# Editing a minibinder against Hcp, side chain by side chain

The starting design is an 87-residue minibinder modelled against Hcp, the tube protein of the type VI secretion system, from Burkholderiales. It rests mainly on its second and third helices. Every structure and binding outcome described here is computed, not measured.

Target sequence: MAVDIHIKIDTIPGQSEHKGFEGQIQVENFSWAMNQVTNFGSATGGGAGKVNLGDLTFTHYVDKATPKLMIACCTGAHLKDAVLTCRKAGGESGVDFFKITLTDVIVSSVSPAGSNGGDTPIEAISLAFAEYKVEFQEQDNKGAKKGGPVIAGFNVQKNAKTA

Starting design: DEYERIINEVVERAKTEAQKQYLRRMLRRAVKQYRNGFKFSDNTARWIAKAVLYNAPDSPEIRAFFARVLKEQGFDFEKVYEEVKNE

This is the structural model for those sequences.
């Protein structure tokens, strides 16, 4: 099933006119990683290793959000939140099956790239954050919601679960 | 320098390596923007106050340092600090 991906970034409107995503940034792809590093040579407790929380990285075609993303990156502005939503096409309304909410966000990098004679320039954005929440909504074989969402959240600044 | 020393003192008070890595990165970014003359948003001022509240609430030196930084940016550190503390 085709996935429609948008991100809403505090104070930084995009150009999407997709129903339910009006004024958000249309995302072409995203990636995000976290891992746990274990240092057996130094650690005696063993239970908690080091956690690396990578930035959320996404690409979008250059649009009206681009100048504000660039300035936010240059100034180091803290933005209240950013919400990435994945929706499956299908049925009458589609289902938002995966959502990532980031809190206390900064734009850590902006990398536009374009080619003469090519498509609209594409731009890679990285977001650093103090807190994340992820929500997953299971669907049945007809695409309808199956049960309630599975939710987890963590704040690295507080070193605490939030959901 | 004085900025890096203060950053390191805040960072070393954090409990986990994830907190330390996050704080170091974000404090260095905020200090760099301050030194380059960029204006803080309300969110940045609140974030700085949270960093002090969570990691160094009992350090007069660290509080005084960030009170000076925020004052030069047009914020009352103690007012912002009490707002985030009461959330």
């Amino acid at each position: 099933m085709a996935v429609d991906i948008h991100i809403k970034i505090d104070t930084i409107p995009g150009q999407s006119e997709h129903k339910g995503f009006e004024g958000q940034i249309q995302v072409e792809n995203f990636s995000w990683a976290m891992n746990q590093v274990t240092n057996f040579g130094s650690a005696t407790g063993g239970g908690a290793g080091k956690v690396n929380l990578g930035d959320l990285t996404f690409t979008h075609y250059v649009d009206k959000a681009t100048p504000k993303l660039m300035i936010a990156c240059c100034t180091g502005a803290h933005l209240k939140d950013a919400v990435l939503t994945c929706r499956k096409a299908g049925g009458e309304s589609g289902v938002d099956f995966f959502k990532i909410t980031l809190t206390d966000v900064i734009v850590s990098s902006v990398s536009p790239a374009g080619s003469n004679g090519g498509d609209t320039p594409i731009e890679a954005i990285s977001l650093a954050f103090a807190e994340y929440k992820v929500e997953f909504q299971e669907q049945d074989n007809k695409g309808a919601k199956k049960g309630g969402p599975v939710i987890a959240g963590f704040n690295v600044q507080k070193n605490a679960k939030t959901a | 320098d004085e900025y890096e020393r203060i950053i390191n003192e805040v960072v070393e008070r954090a409990k986990t390596e994830a907190q330390k890595q996050y704080l170091r990165r974000m404090l260095r970014r905020a200090v760099k923007q301050y030194r380059n003359g960029f204006k803080f948003s309300d969110n940045t001022a609140r974030w700085i106050a949270k960093a002090v509240l969570y990691n160094a609430p009992d350090s007069p030196e660290i509080r005084a340092f960030f009170a000076r930084v925020l004052k030069e940016q047009g914020f009352d550190f103690e007012k912002v600090y009490e707002e985030v503390k009461n959330e």

On binder helix 2, E17 touches target K50, Q19 hydrogen-bonds to the backbone of target Q157, and Y22 lies against target F129, A130, V156 and Q157. Further along, R25 pairs with target D55, M26 meets target I106 and A128, and R29 and Q33 bond to the target's backbone. On helix 3, N43, T44 and W47 gather around target H78, the binder's own K50 pairs with target D104, and Y54 leans on target Q157 and K158.

Each variant is made from the best design so far, called the parent, and compared with it. Edited positions always belong to the binder.

## 1. W to H at position 47

With W to H at position 47, the variant ranks worse than the parent. The tryptophan lies against target H78 and D104, whereas the histidine variant cannot be placed with confidence. The smaller, more polar ring may cover too little of this patch. W47 stays.

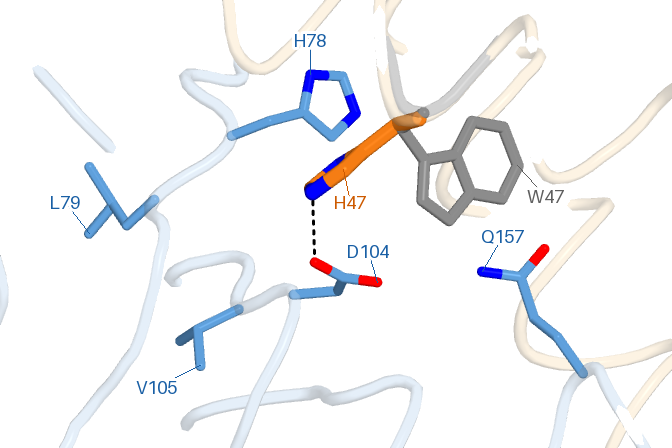
W to H at position 47, with the old side chain in gray, the new one in orange, and target residues including H78, D104 and Q157 in blue. Dashes in these pictures mark polar contacts in a single prediction; only those that persist from model to model count as bonds in the text.

## 2. Q to E at position 33

Changing Q to E at position 33 leaves the ranking about the same. Glutamine hydrogen-bonds to the backbone of target C74 and touches T75 and G76. Glutamate, which lacks the amide's hydrogen-bond donor, keeps only the T75 contact. That bond therefore seems dispensable, but the parent is not replaced.

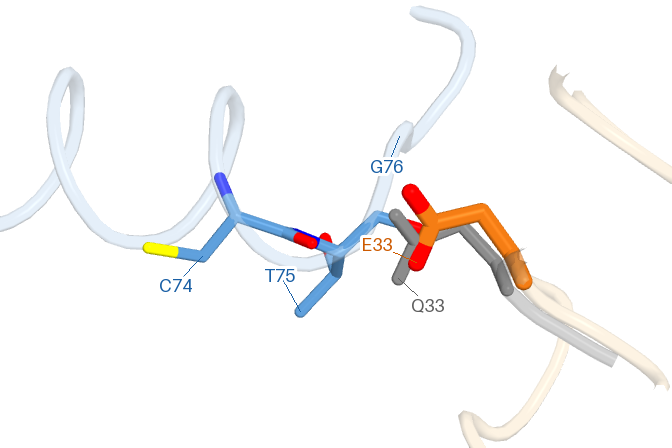
Q to E at position 33, beside target C74, T75 and G76.

## 3. Y to I at position 22 and R to Y at position 25

Together, Y to I at position 22 and R to Y at position 25 are predicted to weaken binding. They remove the ring beside target F129 and the salt bridge to target D55, and no reliable placement emerges. Either loss could be responsible, and neither edit is kept.

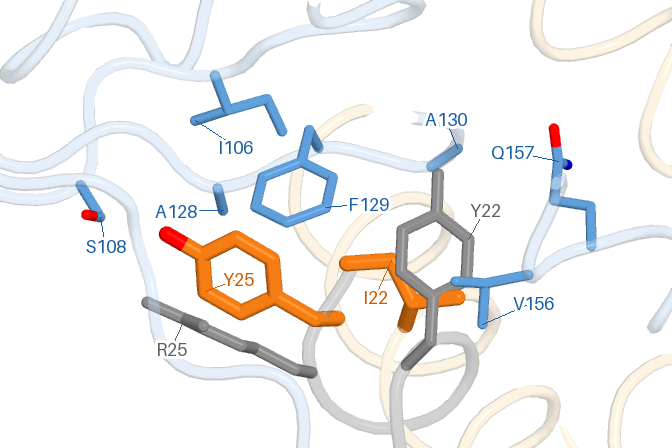
Y to I at position 22 and R to Y at position 25, near target I106, F129 and V156.

## 4. W to Q at position 47 and K to N at position 50

The variant with W to Q at position 47 and K to N at position 50 comes out behind in the prediction and is dropped. Both original residues meet target D104, one through its ring and the other through its charge. Smaller, neutral amides probably replace neither role, although their contacts are uncertain.

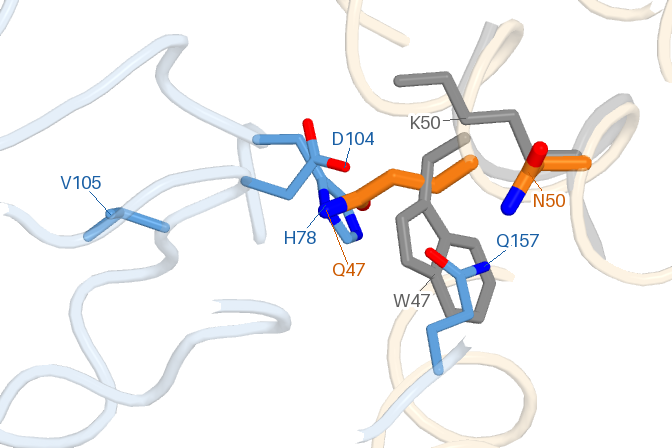
W to Q at position 47 and K to N at position 50, laid onto the parent's pose near target H78 and D104.

## 5. R to L at position 25 and K to L at position 50

The modelled interaction gets weaker with R to L at position 25 and K to L at position 50. Leucine cannot form the parent's salt bridges to target D55 and D104, and the model finds no convincing fit. This suggests that at least one charge pair matters. Both basic residues remain.

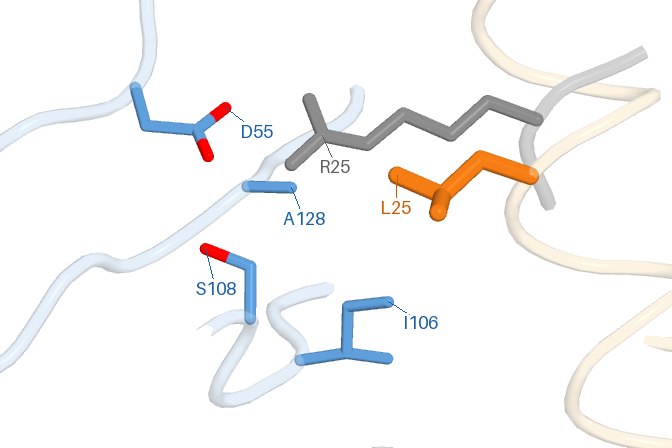
R to L at position 25, near target D55, I106, S108 and A128.

## 6. T to Y at position 44

After T to Y at position 44, the design is less likely to bind, by the model. Threonine sits against target H78 and bonds to its backbone. A bulky tyrosine may not fit so close, though the variant's geometry is too uncertain to show this. The parent keeps T44.

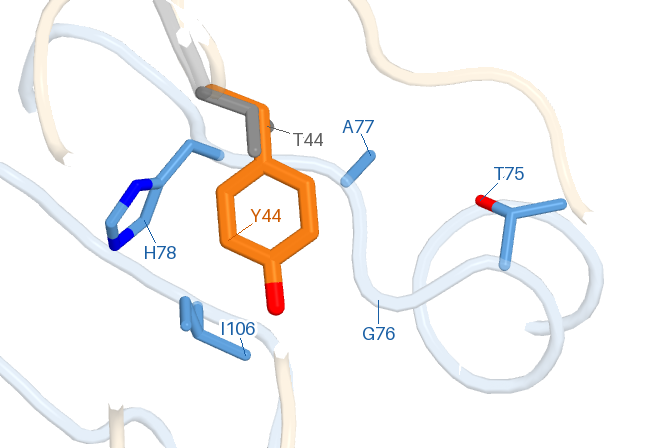
T to Y at position 44, with target T75 through H78 and I106.

## 7. Y to W at position 22 and R to I at position 29

Combining Y to W at position 22 with R to I at position 29 ranks worse, so the parent stands. Isoleucine cannot reproduce arginine's bonds to the backbone of target C73 and V107, and tryptophan may crowd the tyrosine's site by target F129. The resulting complex is unreliable, and the two effects cannot be separated.

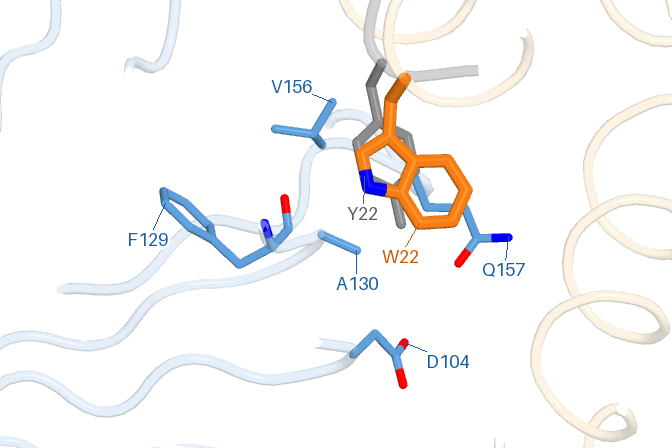
Y to W at position 22, near target F129, A130, V156 and Q157.

## 8. N to Q at position 43

The edit N to Q at position 43 comes out about level with the parent and is not adopted. The longer amide loses the bond to the backbone of target H78, still touches that residue, and reaches target K80. The loss and gain may roughly cancel.

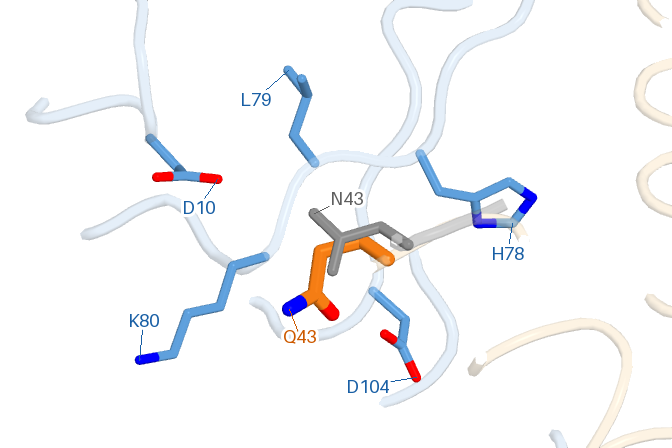
N to Q at position 43, near target H78, L79 and K80.

## 9. Q to H at position 19

With Q to H at position 19, the design is predicted to bind more weakly. Glutamine bonds to the backbone of target Q157 and touches N159. A rigid ring may not reproduce that reach, and the model cannot settle where this variant sits. Q19 is retained.

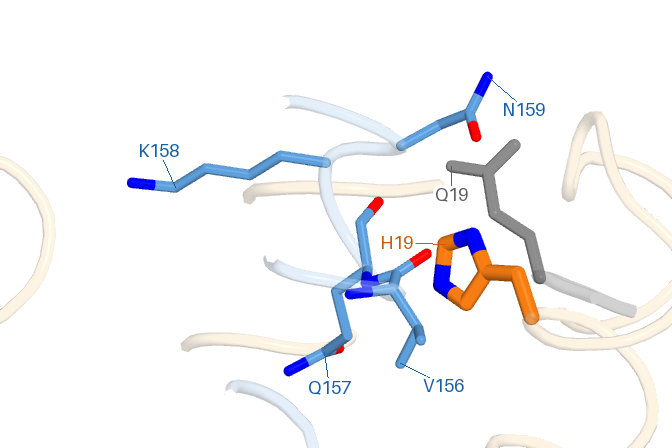
Q to H at position 19, beside target V156 through N159.

## 10. S to N at position 41

Changing S to N at position 41 ranks far better. In this binder loop, serine only grazes target H78, while asparagine hydrogen-bonds to its backbone. The longer side chain seems to bridge a gap, securing a target loop that helix 3 already touches. This variant becomes the parent.

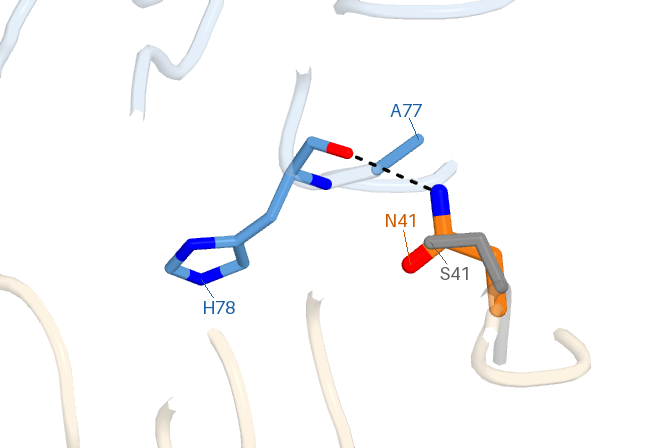
S to N at position 41, beside target A77 and H78.

## 11. E to D at position 17 and Q to N at position 33

The variant carrying E to D at position 17 and Q to N at position 33 is predicted to bind more tightly. Each edit shortens a side chain while preserving its chemistry. D17 adds a salt bridge to the existing contact with target K50, and N33 shifts the backbone bond from target C74 to T75. Either could account for the gain, and both are carried forward.

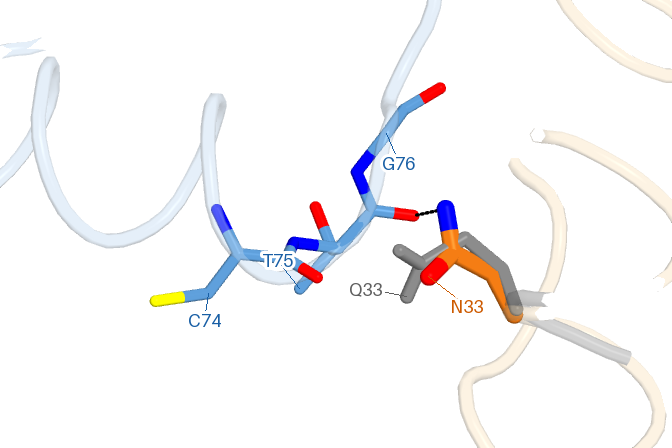
Q to N at position 33, next to target C74, T75 and G76.

## 12. T to A at position 16 and F to M at position 38

With T to A at position 16 and F to M at position 38, the design comes out ahead in the prediction. Alanine settles against target N159, which threonine only brushes, while methionine gives up most of phenylalanine's contact with target T75.

Elsewhere, binder Q19 gains contact with target Q157, and binder K50 regains the starting design's salt bridge to target D104. Binder R29 loses its bond to target V107. A small overall shift may be at work, so neither edit earns sole credit. Both enter the parent.

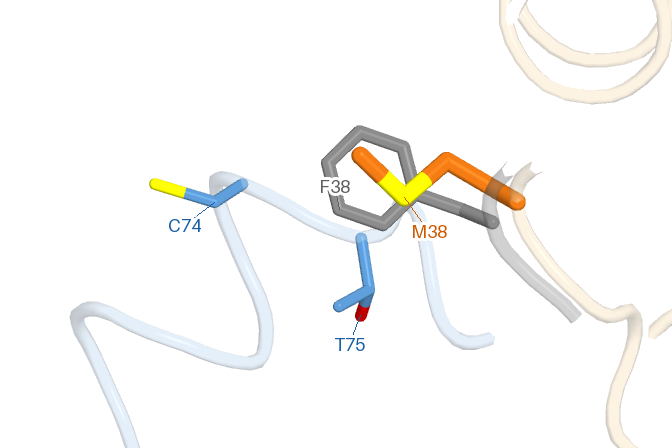
F to M at position 38, near target C74 and T75.

## 13. A to P at position 18

The edit A to P at position 18 ranks far worse and is discarded. Both residues touch target V51, and binder R29 even recovers its bond to target V107, so the contacts do not explain the drop. Proline restricts the backbone and may strain this end of helix 2.

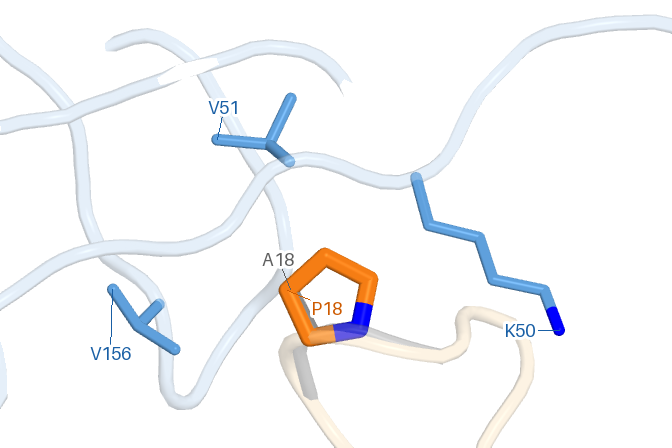
A to P at position 18, near target K50, V51 and V156.

## 14. Q to R at position 19

The modelled interaction gets much weaker with Q to R at position 19. Glutamine fits against target Q157 and N159 and bonds to the Q157 backbone, whereas the arginine variant has no trustworthy placement. Since histidine also falls behind, the site appears to prefer glutamine's size and neutral amide. Q19 stays.

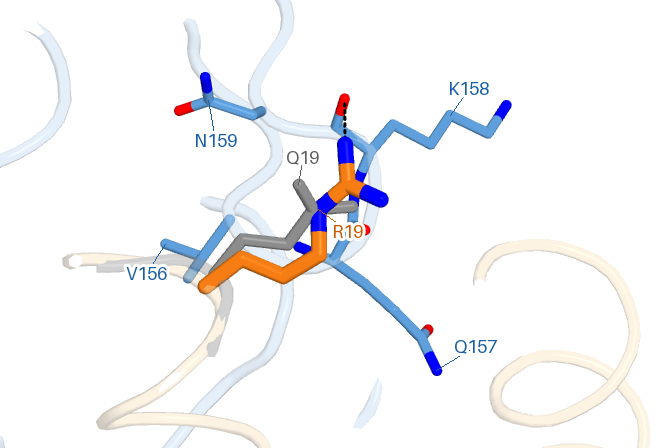
Q to R at position 19, alongside target V156 through N159.

## 15. A to S at position 51

By the model, A to S at position 51 makes the design more likely to bind. Alanine scarcely reaches target Q157, but serine's hydroxyl forms a hydrogen bond with it. Binder T44 also gains a bond to target H78. Adding a polar partner with little extra bulk plausibly explains the gain, and S51 joins the parent.

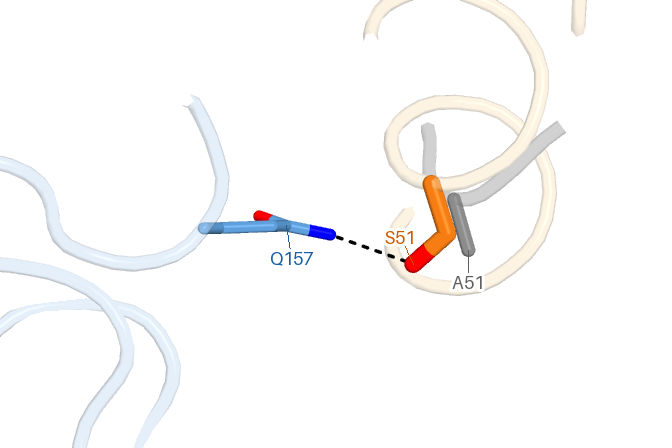
A to S at position 51, beside target Q157.

## 16. R to N at position 29 and N to S at position 41

The variant with R to N at position 29 and N to S at position 41 comes out far behind in the prediction. N29 loses arginine's bond to the backbone of target C73 and only skims G76 and I106. Binder positions 41 and 44 both lose their bonds to target H78. Variant 10 suggests that returning to serine is costly, but the share due to position 29 is unknown. Neither edit is kept.

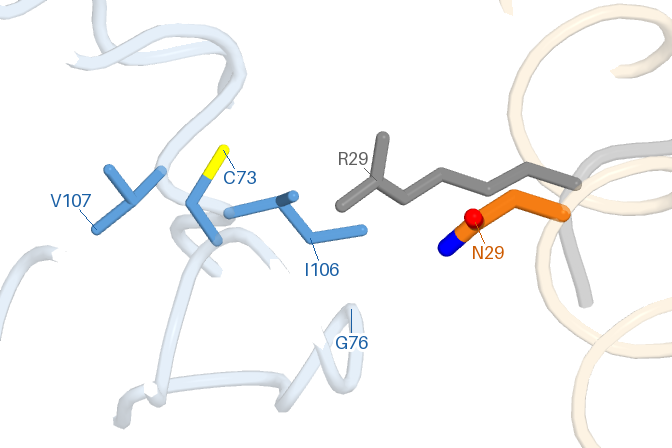
R to N at position 29, near target C73, G76, I106 and V107.

## The final design

The best design is variant 15, which ranks far better than the start and has a confidently predicted interface. Its edited residues are A16, D17, N33, M38, N41 and S51.

Final sequence: DEYERIINEVVERAKADAQKQYLRRMLRRAVKNYRNGMKFNDNTARWIAKSVLYNAPDSPEIRAFFARVLKEQGFDFEKVYEEVKNE

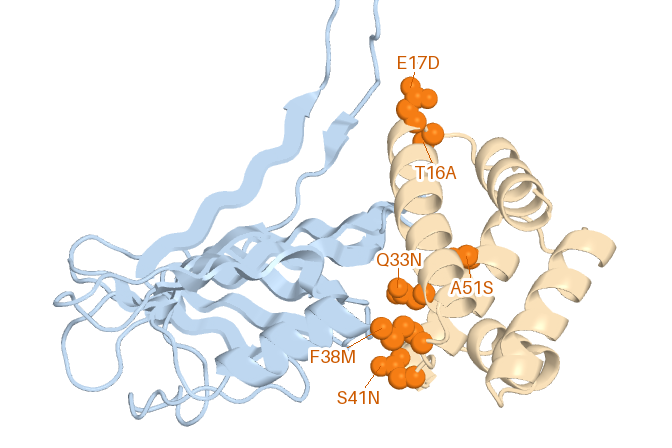
The final complex, with the target in pale blue, the binder in pale orange, and side chains that differ from the start as orange spheres.

## What this target wants from a binder

The predictions favor polar side chains sized to reach the target's loops. Around target H78, the clearest preference is asparagine at binder position 41, supported by a compact T44 and the broad ring of W47. Around target Q157, they favor glutamine at 19 and a small hydroxyl at 51, with binder Y22 and Y54 supplying aromatic contact.

The best-ranked design also keeps positive charges at 25 and 50, facing target D55 and D104, and a long arginine at 29 that reaches the target's backbone. Evidence for these positions and for 22 comes only from paired edits, as does the support for A16, D17, N33 and M38. Positions 33 and 43 tolerate the closely related residues tried.

The predictions argue against proline at 18, histidine or arginine at 19, a bulky ring at 44, a smaller side chain at 47, and removing the salt bridges at 25 and 50 together.